Side-chain replacements in an antibody Fv against a Glomeraceae SAM domain-containing protein

The starting design is a 224-residue antibody Fv, modelled against the N-terminal region and a C-terminal helix of a SAM domain-containing protein from Glomeraceae. All structures and binding outcomes here are computational predictions, and none comes from an assay.

Target sequence, possibly one domain of the protein: MSEIIHYDTEELISYLRVHDDLQQLIEEDFDIIRKERITGRSFLKLTEEKLRSYGMKGGPASDLADFVESLREKLGINSR

Starting design: VH: EVQLLESGGDLIQPGGSLRLSCAASGVTSSLDFSSWVRQAPGKGLEWVSIITFSGRTYYADSVKGRFTISRDNSKNTLYLQMHSLRAEDTAVYYCARNDPIDFTEVWGKGTTVTVSS VL: DIVMTQSPSFLSASVGDRVTITCRASQGVENAVAWYQQKPGKAPKLLIQAANRLQSGVPSRFSGSGSGTEFTLTISSLQPEDFATYYCQQTWEIPFTFGQGTKVEIK

This is the structural model for those sequences.
């Protein structure tokens, strides 16, 4: 939750690009994040359902949702 | 391992200017936020300023308009330019750096600013 | 600005005691709270971030809990090296304000 929740959209995208788990994402996926104006704060609340509702393909949506859950766990955020 | 060392603290008259530096070594991430935190003698910690890795800056109201945070990434050095110094700016100034990849936070040893007649 | 209020300001305790320090936020901050330990003449040391995430190298006798507006730092069995001043900080909203501190002294 630390500094990540304070990222603007482009900072969030820069953060996502450095992770090996997400190297399969393409610019179209990042364009959805820009279009929806997802910031670090709103990113931690994303679900696969929300990402698919924004038009993201199932693969990238599932991968990002898994990444969010992993990040929440590392930050000590319970997802109940 | 990241290490931080502040410098530039001094004794100065009210209304004066100082620039603090924070040299970083062992930096492995370009995504870190960098901040200044101060502590007046015998008092608690006060957050002063932060700069994001993309260059966005924020300040405590008590220093806004008088202090400027900046960074030179080629030198791995953080700065705090201070103007119009007041007695209440007297403090030890710490720099801190947060790595969002491994969730670590590193602090310097502090540099002392004394604003006195 | 979000005000962080620590309780107590001073705490006198013996080695082996269970110590609890409370921090209250003036508005909700989810889990965006950090706890610091500071010894005289030294920089603060981060103990806990995100309310309950223990930092690497911090002894397991330290734990944090809370969310929203109420947060606690607990030391399950106080050790001689734990006599220090403790600060909470909210990192939810700029400016990232600190509590006033809790000094833990030997009884």
């Amino acid at each position: 939750m630390s500094e990540i929740i304070h990222y603007d959209t482009e900072e969030l995208i820069s953060y996502l690009r450095v992770h090996d788990d997400l190297q399969q994402l393409i610019e179209e996926d990042f364009d959805i994040i820009r279009k929806e104006r997802i910031t670090g704060r709103s990113f931690l609340k994303l679900t696969e359902e929300k990402l698919r509702s924004y038009g993201m393909k199932g693969g990238p949506a599932s991968d990002l949702a898994d990444f969010v859950e992993s990040l929440r766990e590392k930050l000590g955020i319970n997802s109940r | 391992e990241v290490q931080l060392l502040e410098s530039g603290g001094d004794l100065i008259q009210p209304g004066g200017s100082l620039r603090l530096s924070c040299a970083a070594s062992g930096v492995t991430s370009s995504l870190d936020f960098s901040s200044w935190v101060r502590q007046a003698p015998g008092k608690g910690l006060e957050w002063v300023s932060i700069i994001t890795f993309s260059g966005r800056t924020y300040y405590a109201d008590s220093v806004k308009g008088r202090f400027t945070i900046s960074r030179d990434n080629s030198k791995n050095t953080l700065y705090l330019q201070m103007h119009s110094l007041r007695a209440e700016d007297t403090a030890v100034y710490y720099c801190a750096r947060n790595d969002p990849i491994d969730f670590t936070e590193v602090w310097g040893k502090g540099t002392t600013v004394t604003v006195s007649s | 600005d979000i005000v962080m209020t620590q309780s107590p300001s001073f705490l006198s305790a013996s080695v082996g005691d269970r110590v609890t320090i409370t921090c209250r936020a003036s508005q909700g901050v989810e889990n965006a709270v950090a706890w610091y330990q500071q010894k005289p003449g030294k920089a603060p040391k981060l103990l806990i971030q995100a309310a309950n995430r223990l930092q690497s190298g911090v002894p397991s006798r330290f734990s944090g809990s809370g969310s929203g507006t109420e947060f606690t730092l607990t030391i399950s069995s106080l050790q001689p090296e734990d006599f220090a001043t403790y600060y909470c900080q909210q990192t939810w909203e700029i400016p990232f304000t600190f509590g006033q501190g809790t000094k833990v002294e030997i009884k």

Numbering is sequential along each chain. Binder residues are labelled VH or VL, and unlabelled residues belong to the target. VH Thr52, Ser54 and Arg56 converge on the target's Glu11. VH Leu31 rests on Tyr15 and Val18, VH Phe103 on Leu71, Lys74 and Leu75, and VL Trp92 on Ile5 and Arg41. Each mutant is built on and compared with the template, the best design so far.

1. VH Arg56→Met replaces a residue that forms salt bridges with Asp8 and Glu11 and hydrogen-bonds to the His6 backbone; VL Arg53→Gly replaces one bonded to the Lys74 backbone. Predicted affinity goes down sharply. No reliable pose emerges, but losing the positive charge beside two target carboxylates is a plausible cause.

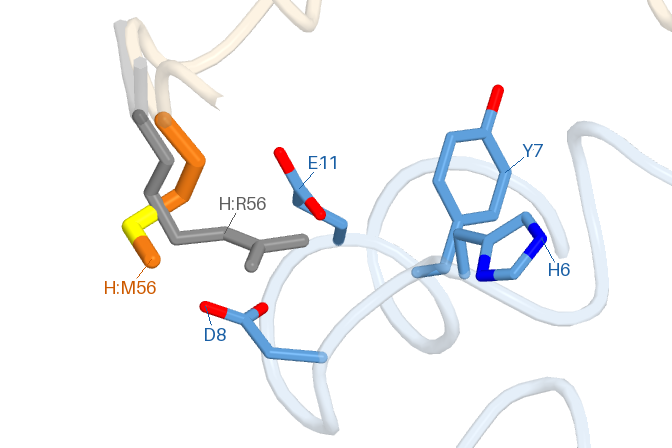
VH Arg56→Met beside target His6, Asp8 and Glu11, with the old side chain gray, the new one orange and target residues blue. Each close-up shows one of several predicted models, with close polar atoms joined by dashes; the text follows the consensus of the predictions, so the two can differ.

2. VH Phe33→Ile and VH Phe53→Gln come with VL Glu93→Asp. The first ring lies against Glu3 and Tyr7, the second against Tyr7, Glu11 and Ser14, and the glutamate grazes His6. This mutant is expected to lose much of its affinity. It cannot be placed with confidence, perhaps because both rings flanking Tyr7 are gone.

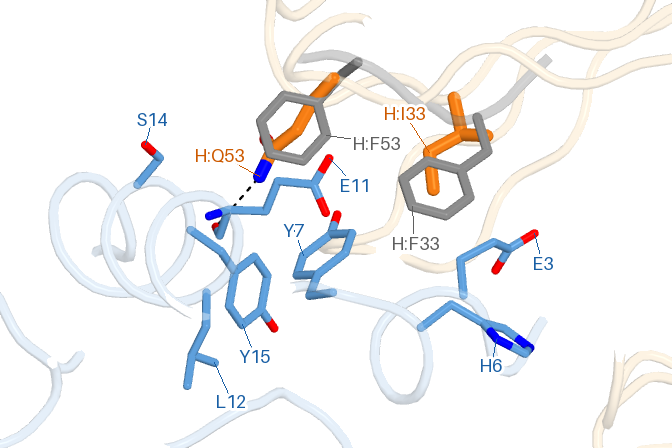
VH Phe53→Gln and VH Phe33→Ile near target Glu3, Tyr7, Glu11 and Ser14.

3. VL Arg53→Val and VL Phe96→Val alter residues that meet the Lys74 backbone and His6, respectively. The modelled grip is tighter than before, and this mutant becomes the template. VL Val53 only brushes Lys74 and Gly76, VL Val96 has no lasting contact, and VL Ile94 now lies against His6. Smaller side chains may let the target settle better, though neither replacement is tested alone.

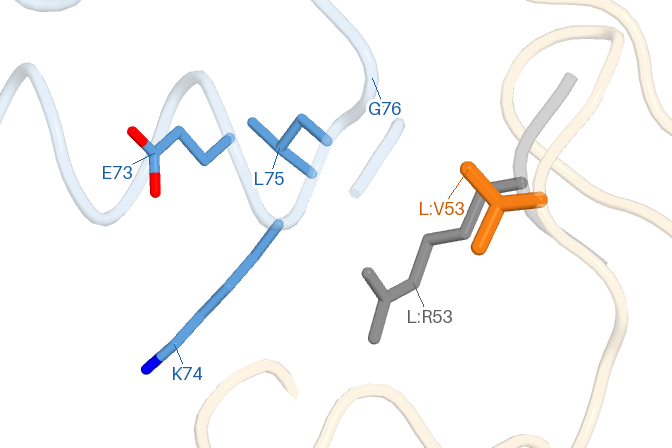
VL Arg53→Val near target Lys74, Leu75 and Gly76.

4. VH Phe53→Met changes the ring on Tyr7, Glu11 and Ser14; VH Pro100→Trp, a residue touching Glu3 and Tyr15; and VL Ala50→Tyr, one skimming Met1 and Leu75. Together they leave the predicted hold far looser. The methionine loses Ser14, the tyrosine reaches Glu3, Leu75 and Ile77, and the tryptophan covers Ser14, Tyr15 and Val18. VH Leu31 loses Tyr15 and Val18, suggesting that the indole crowds it out.

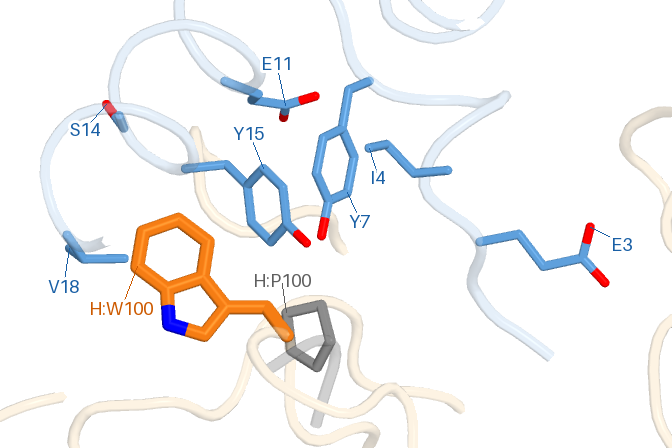
VH Pro100→Trp near target Glu3, Ser14, Tyr15 and Val18.

5. VH Arg56→Tyr, VH Asn98→Lys and VH Phe103→Leu replace, in order, the partner of Asp8 and Glu11, a marginal neighbour of Glu3, and the ring on Leu71, Lys74 and Leu75. Computed affinity falls steeply. There is no dependable pose, although the arginine's salt bridges are again a likely loss.

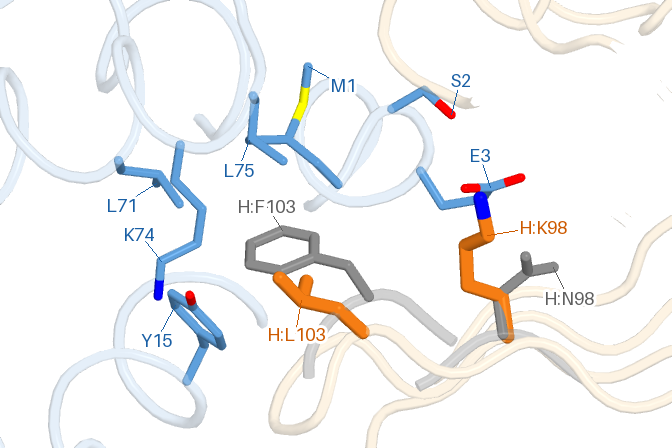
VH Phe103→Leu and VH Asn98→Lys near target Glu3, Leu71, Lys74 and Leu75.

6. VH Thr52→Ser trims a residue that both hydrogen-bonds to Glu11 and presses against it, while VL Val96→Tyr enlarges one with no stable contact. The mutant is predicted to lose affinity. The serine keeps the bond and the tyrosine bonds to His6, but VH Phe33 loses its backbone bond to Glu3 and VH Pro100 its packing there. That disturbance may outweigh the gains.

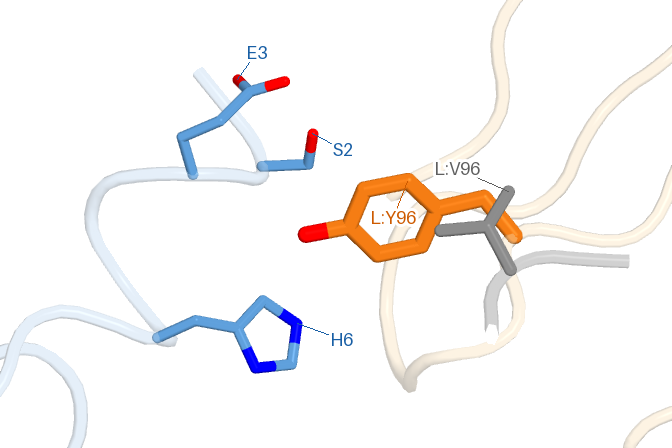
VL Val96→Tyr near target Ser2, Glu3 and His6.

7. VH Asp32→Lys and VH Asn98→Lys change residues in slight contact with Glu3, and VH Thr52→His changes a partner of Glu11. The computed grip is much looser than before. The histidine still bonds to Glu11 and VH Lys98 gains a salt bridge to Glu3, while VH Lys32 holds nothing. Hydrogen bonds from VH Phe33 to Glu3 and VH Arg56 to His6 disappear, so the larger residues may unsettle their neighbours.

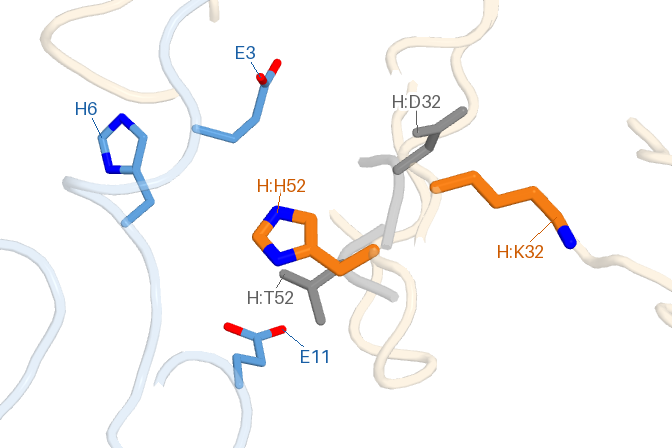
VH Thr52→His and VH Asp32→Lys near target Glu3, His6 and Glu11.

8. VH Phe53→Arg puts a charge in place of the ring on Tyr7, Glu11 and Ser14, and VH Asp99→Tyr replaces a residue just within reach of Glu3. The pair leaves the modelled hold far looser. No trustworthy pose results; arginine may be a poor substitute for the ring, even beside an acidic residue.

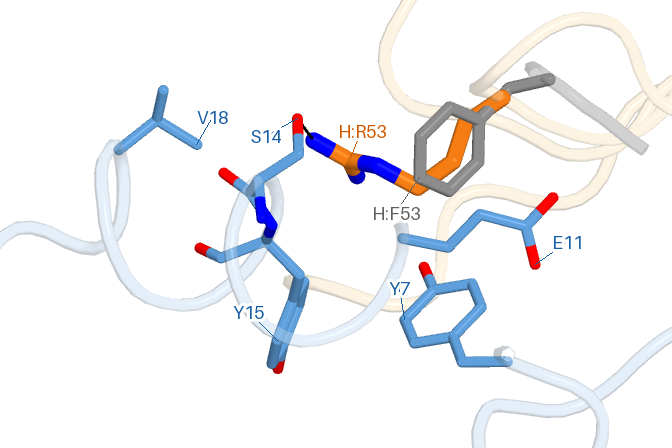
VH Phe53→Arg near target Tyr7, Glu11 and Ser14.

9. VH Thr52→Ser is combined with VH Pro100→Gln and VL Ile94→Tyr. The threonine bonds to Glu11, the proline meets Glu3 and Tyr15, and the isoleucine rests on His6. Predicted affinity goes up, and all three replacements enter the template. The serine retains its bond, and the tyrosine keeps His6 while bonding to Glu3. The glutamine hydrogen-bonds to Tyr7 and the backbones of Met1 and Glu3. Met1 also gains a backbone bond with VH Phe103 and nestles against VL Tyr36 and VL Leu46. Anchoring the target's N-terminus probably explains the gain, though no single replacement can be credited.

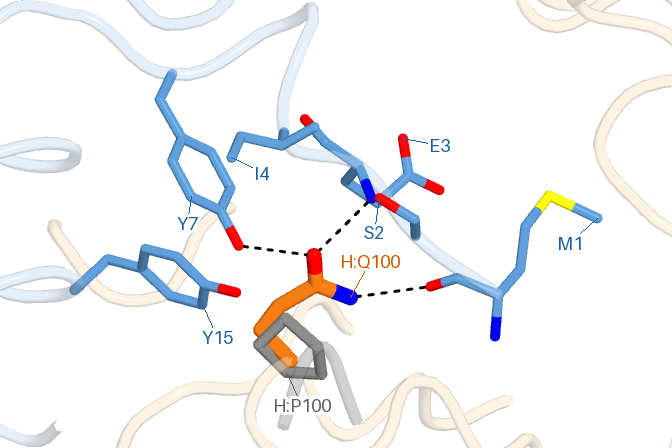
VH Pro100→Gln near target Met1, Ser2, Glu3 and Tyr7.

10. VH Ser30→Asn alters a residue without steady contact, and VH Leu31→Ile alters the one on Tyr15 and Val18. The mutant is expected to lose a great deal of affinity. Neither new residue engages the target. Isoleucine branches closer to the backbone than leucine, which may keep it from reaching this hydrophobic patch.

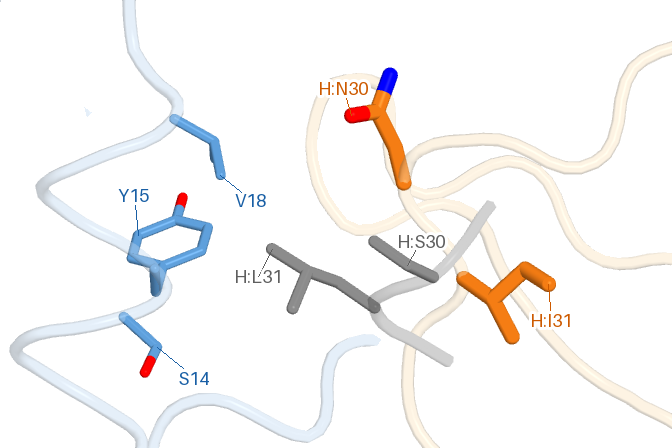
VH Leu31→Ile and VH Ser30→Asn near target Ser14, Tyr15 and Val18.

11. VH Phe33→Tyr and VH Phe53→Val change the two rings around Tyr7, while VL Asn52→Ile changes a residue grazing Gly76. The predicted grip is far looser than before. The pose is too uncertain to show why, but disrupted packing around Tyr7 would also fit mutant 2.

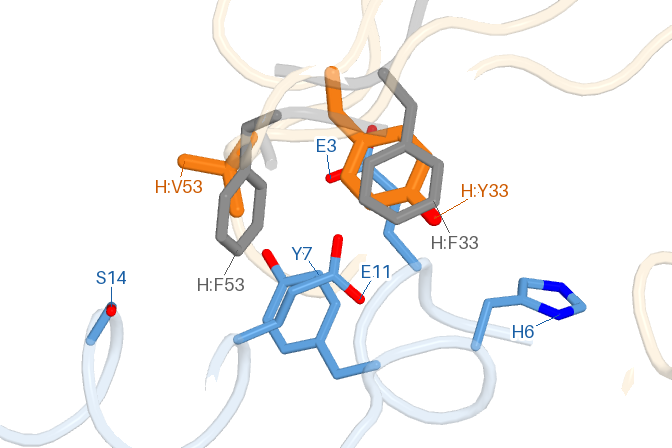
VH Phe33→Tyr and VH Phe53→Val near target Glu3, Tyr7 and Glu11.

12. VH Ser52→Gly removes a hydroxyl bonded to Glu11, and VH Gln100→Arg replaces the residue bonded to Met1, Glu3 and Tyr7. They leave the computed hold much looser. The glycine merely skims Glu3, the arginine turns to Ile4 and Tyr15, and VH Asn98 and VH Phe103 lose their bonds to Met1. Both polar anchors appear to suffer.

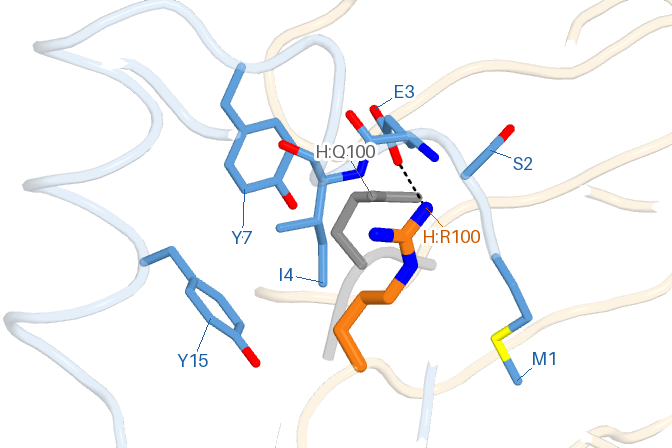
VH Gln100→Arg near target Met1, Glu3, Ile4, Tyr7 and Tyr15.

13. VH Ser52→Ala removes the same hydroxyl, while VL Ala32→Leu and VL Asn52→Tyr enlarge residues that brush Ile5 and Gly76, respectively. Predicted affinity drops heavily. The leucine now sits against Ile5 and the tyrosine stays marginal, but the alanine cannot bond to Glu11 and VL Gln49 loses its packing with Met1. The added hydrophobic contact seemingly cannot repay these losses.

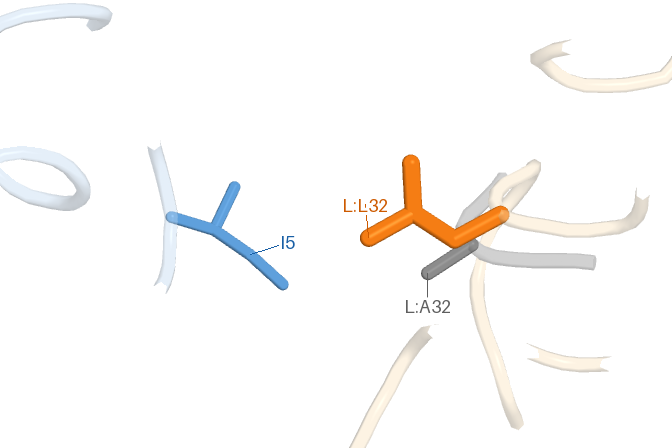
VL Ala32→Leu near target Ile5.

14. VH Ser52→Trp changes a partner of Glu11; VH Phe103→Tyr, the residue spanning Met1, Ser2 and the C-terminal helix; and VL Tyr94→Asn, the one meeting Glu3 and His6. The mutant is predicted to bind far more weakly. The tryptophan spreads over Glu3, His6, Tyr7 and Glu11 without a hydrogen bond, the new tyrosine loses Met1 and Lys74, and the asparagine disengages. VH Arg56 also parts from Asp8, so several losses probably contribute.

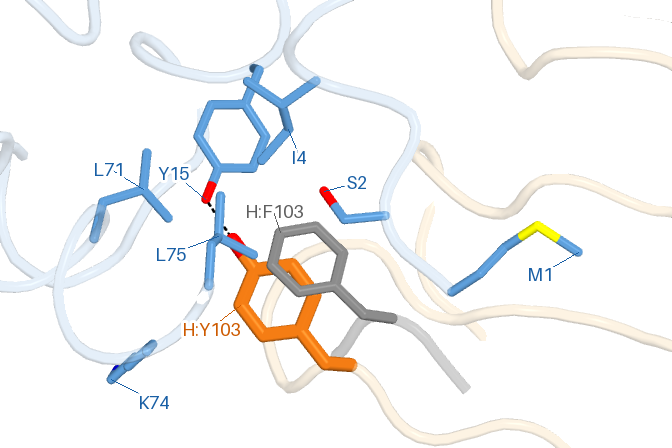
VH Phe103→Tyr near target Met1, Ser2, Leu71, Lys74 and Leu75.

15. VH Thr57→Ala and VL Val96→Tyr replace two residues that lack persistent target contacts. The modelled grip is about as tight as before, and the template is kept. The tyrosine hydrogen-bonds to Glu3 and His6 and lies against both; the contacts do not explain why no gain follows.

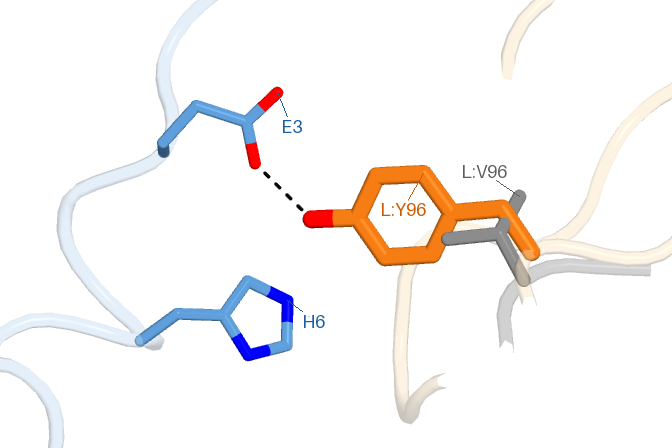
VL Val96→Tyr near target Glu3 and His6.

The best design overall is mutant 9, carrying VH Thr52→Ser, VH Pro100→Gln, VL Arg53→Val, VL Ile94→Tyr and VL Phe96→Val. Its interface is modelled with confidence, and its predicted binding is far stronger than that of the starting design.

Final design: VH: EVQLLESGGDLIQPGGSLRLSCAASGVTSSLDFSSWVRQAPGKGLEWVSIISFSGRTYYADSVKGRFTISRDNSKNTLYLQMHSLRAEDTAVYYCARNDQIDFTEVWGKGTTVTVSS VL: DIVMTQSPSFLSASVGDRVTITCRASQGVENAVAWYQQKPGKAPKLLIQAANVLQSGVPSRFSGSGSGTEFTLTISSLQPEDFATYYCQQTWEYPVTFGQGTKVEIK

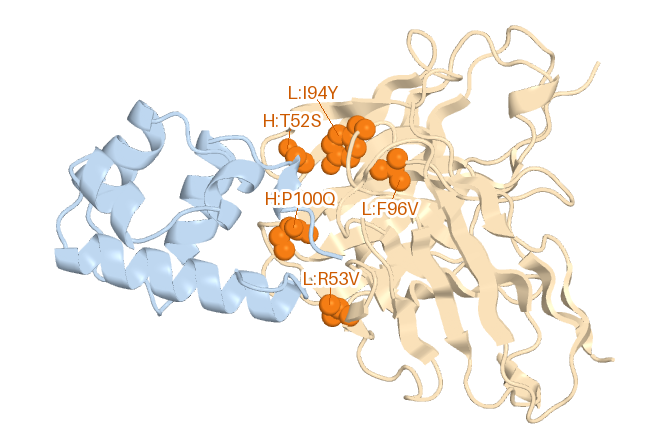
The whole final complex, with the target pale blue, the binder pale orange and side chains that differ from the start as orange spheres.

Since every mutant combines replacements, the preferences of single positions are inferred. At the target's acidic Asp8 and Glu11, the predictions favor arginine at VH 56 and a small hydroxyl side chain at VH 52, alongside VH Ser54. For packing, they favor phenylalanines at VH 33 and VH 53 around Tyr7, leucine at VH 31 on Tyr15 and Val18, and phenylalanine at VH 103 between Met1 and the C-terminal helix. At the target's N-terminus, they favor hydrogen bonding from glutamine at VH 100 together with tyrosine at VL 94, while valines suffice at VL 53 and VL 96. They disfavor tryptophan or arginine at VH 100, bulky or hydroxyl-free residues at VH 52, even conservative changes to the packing residues, and new contacts that displace established ones.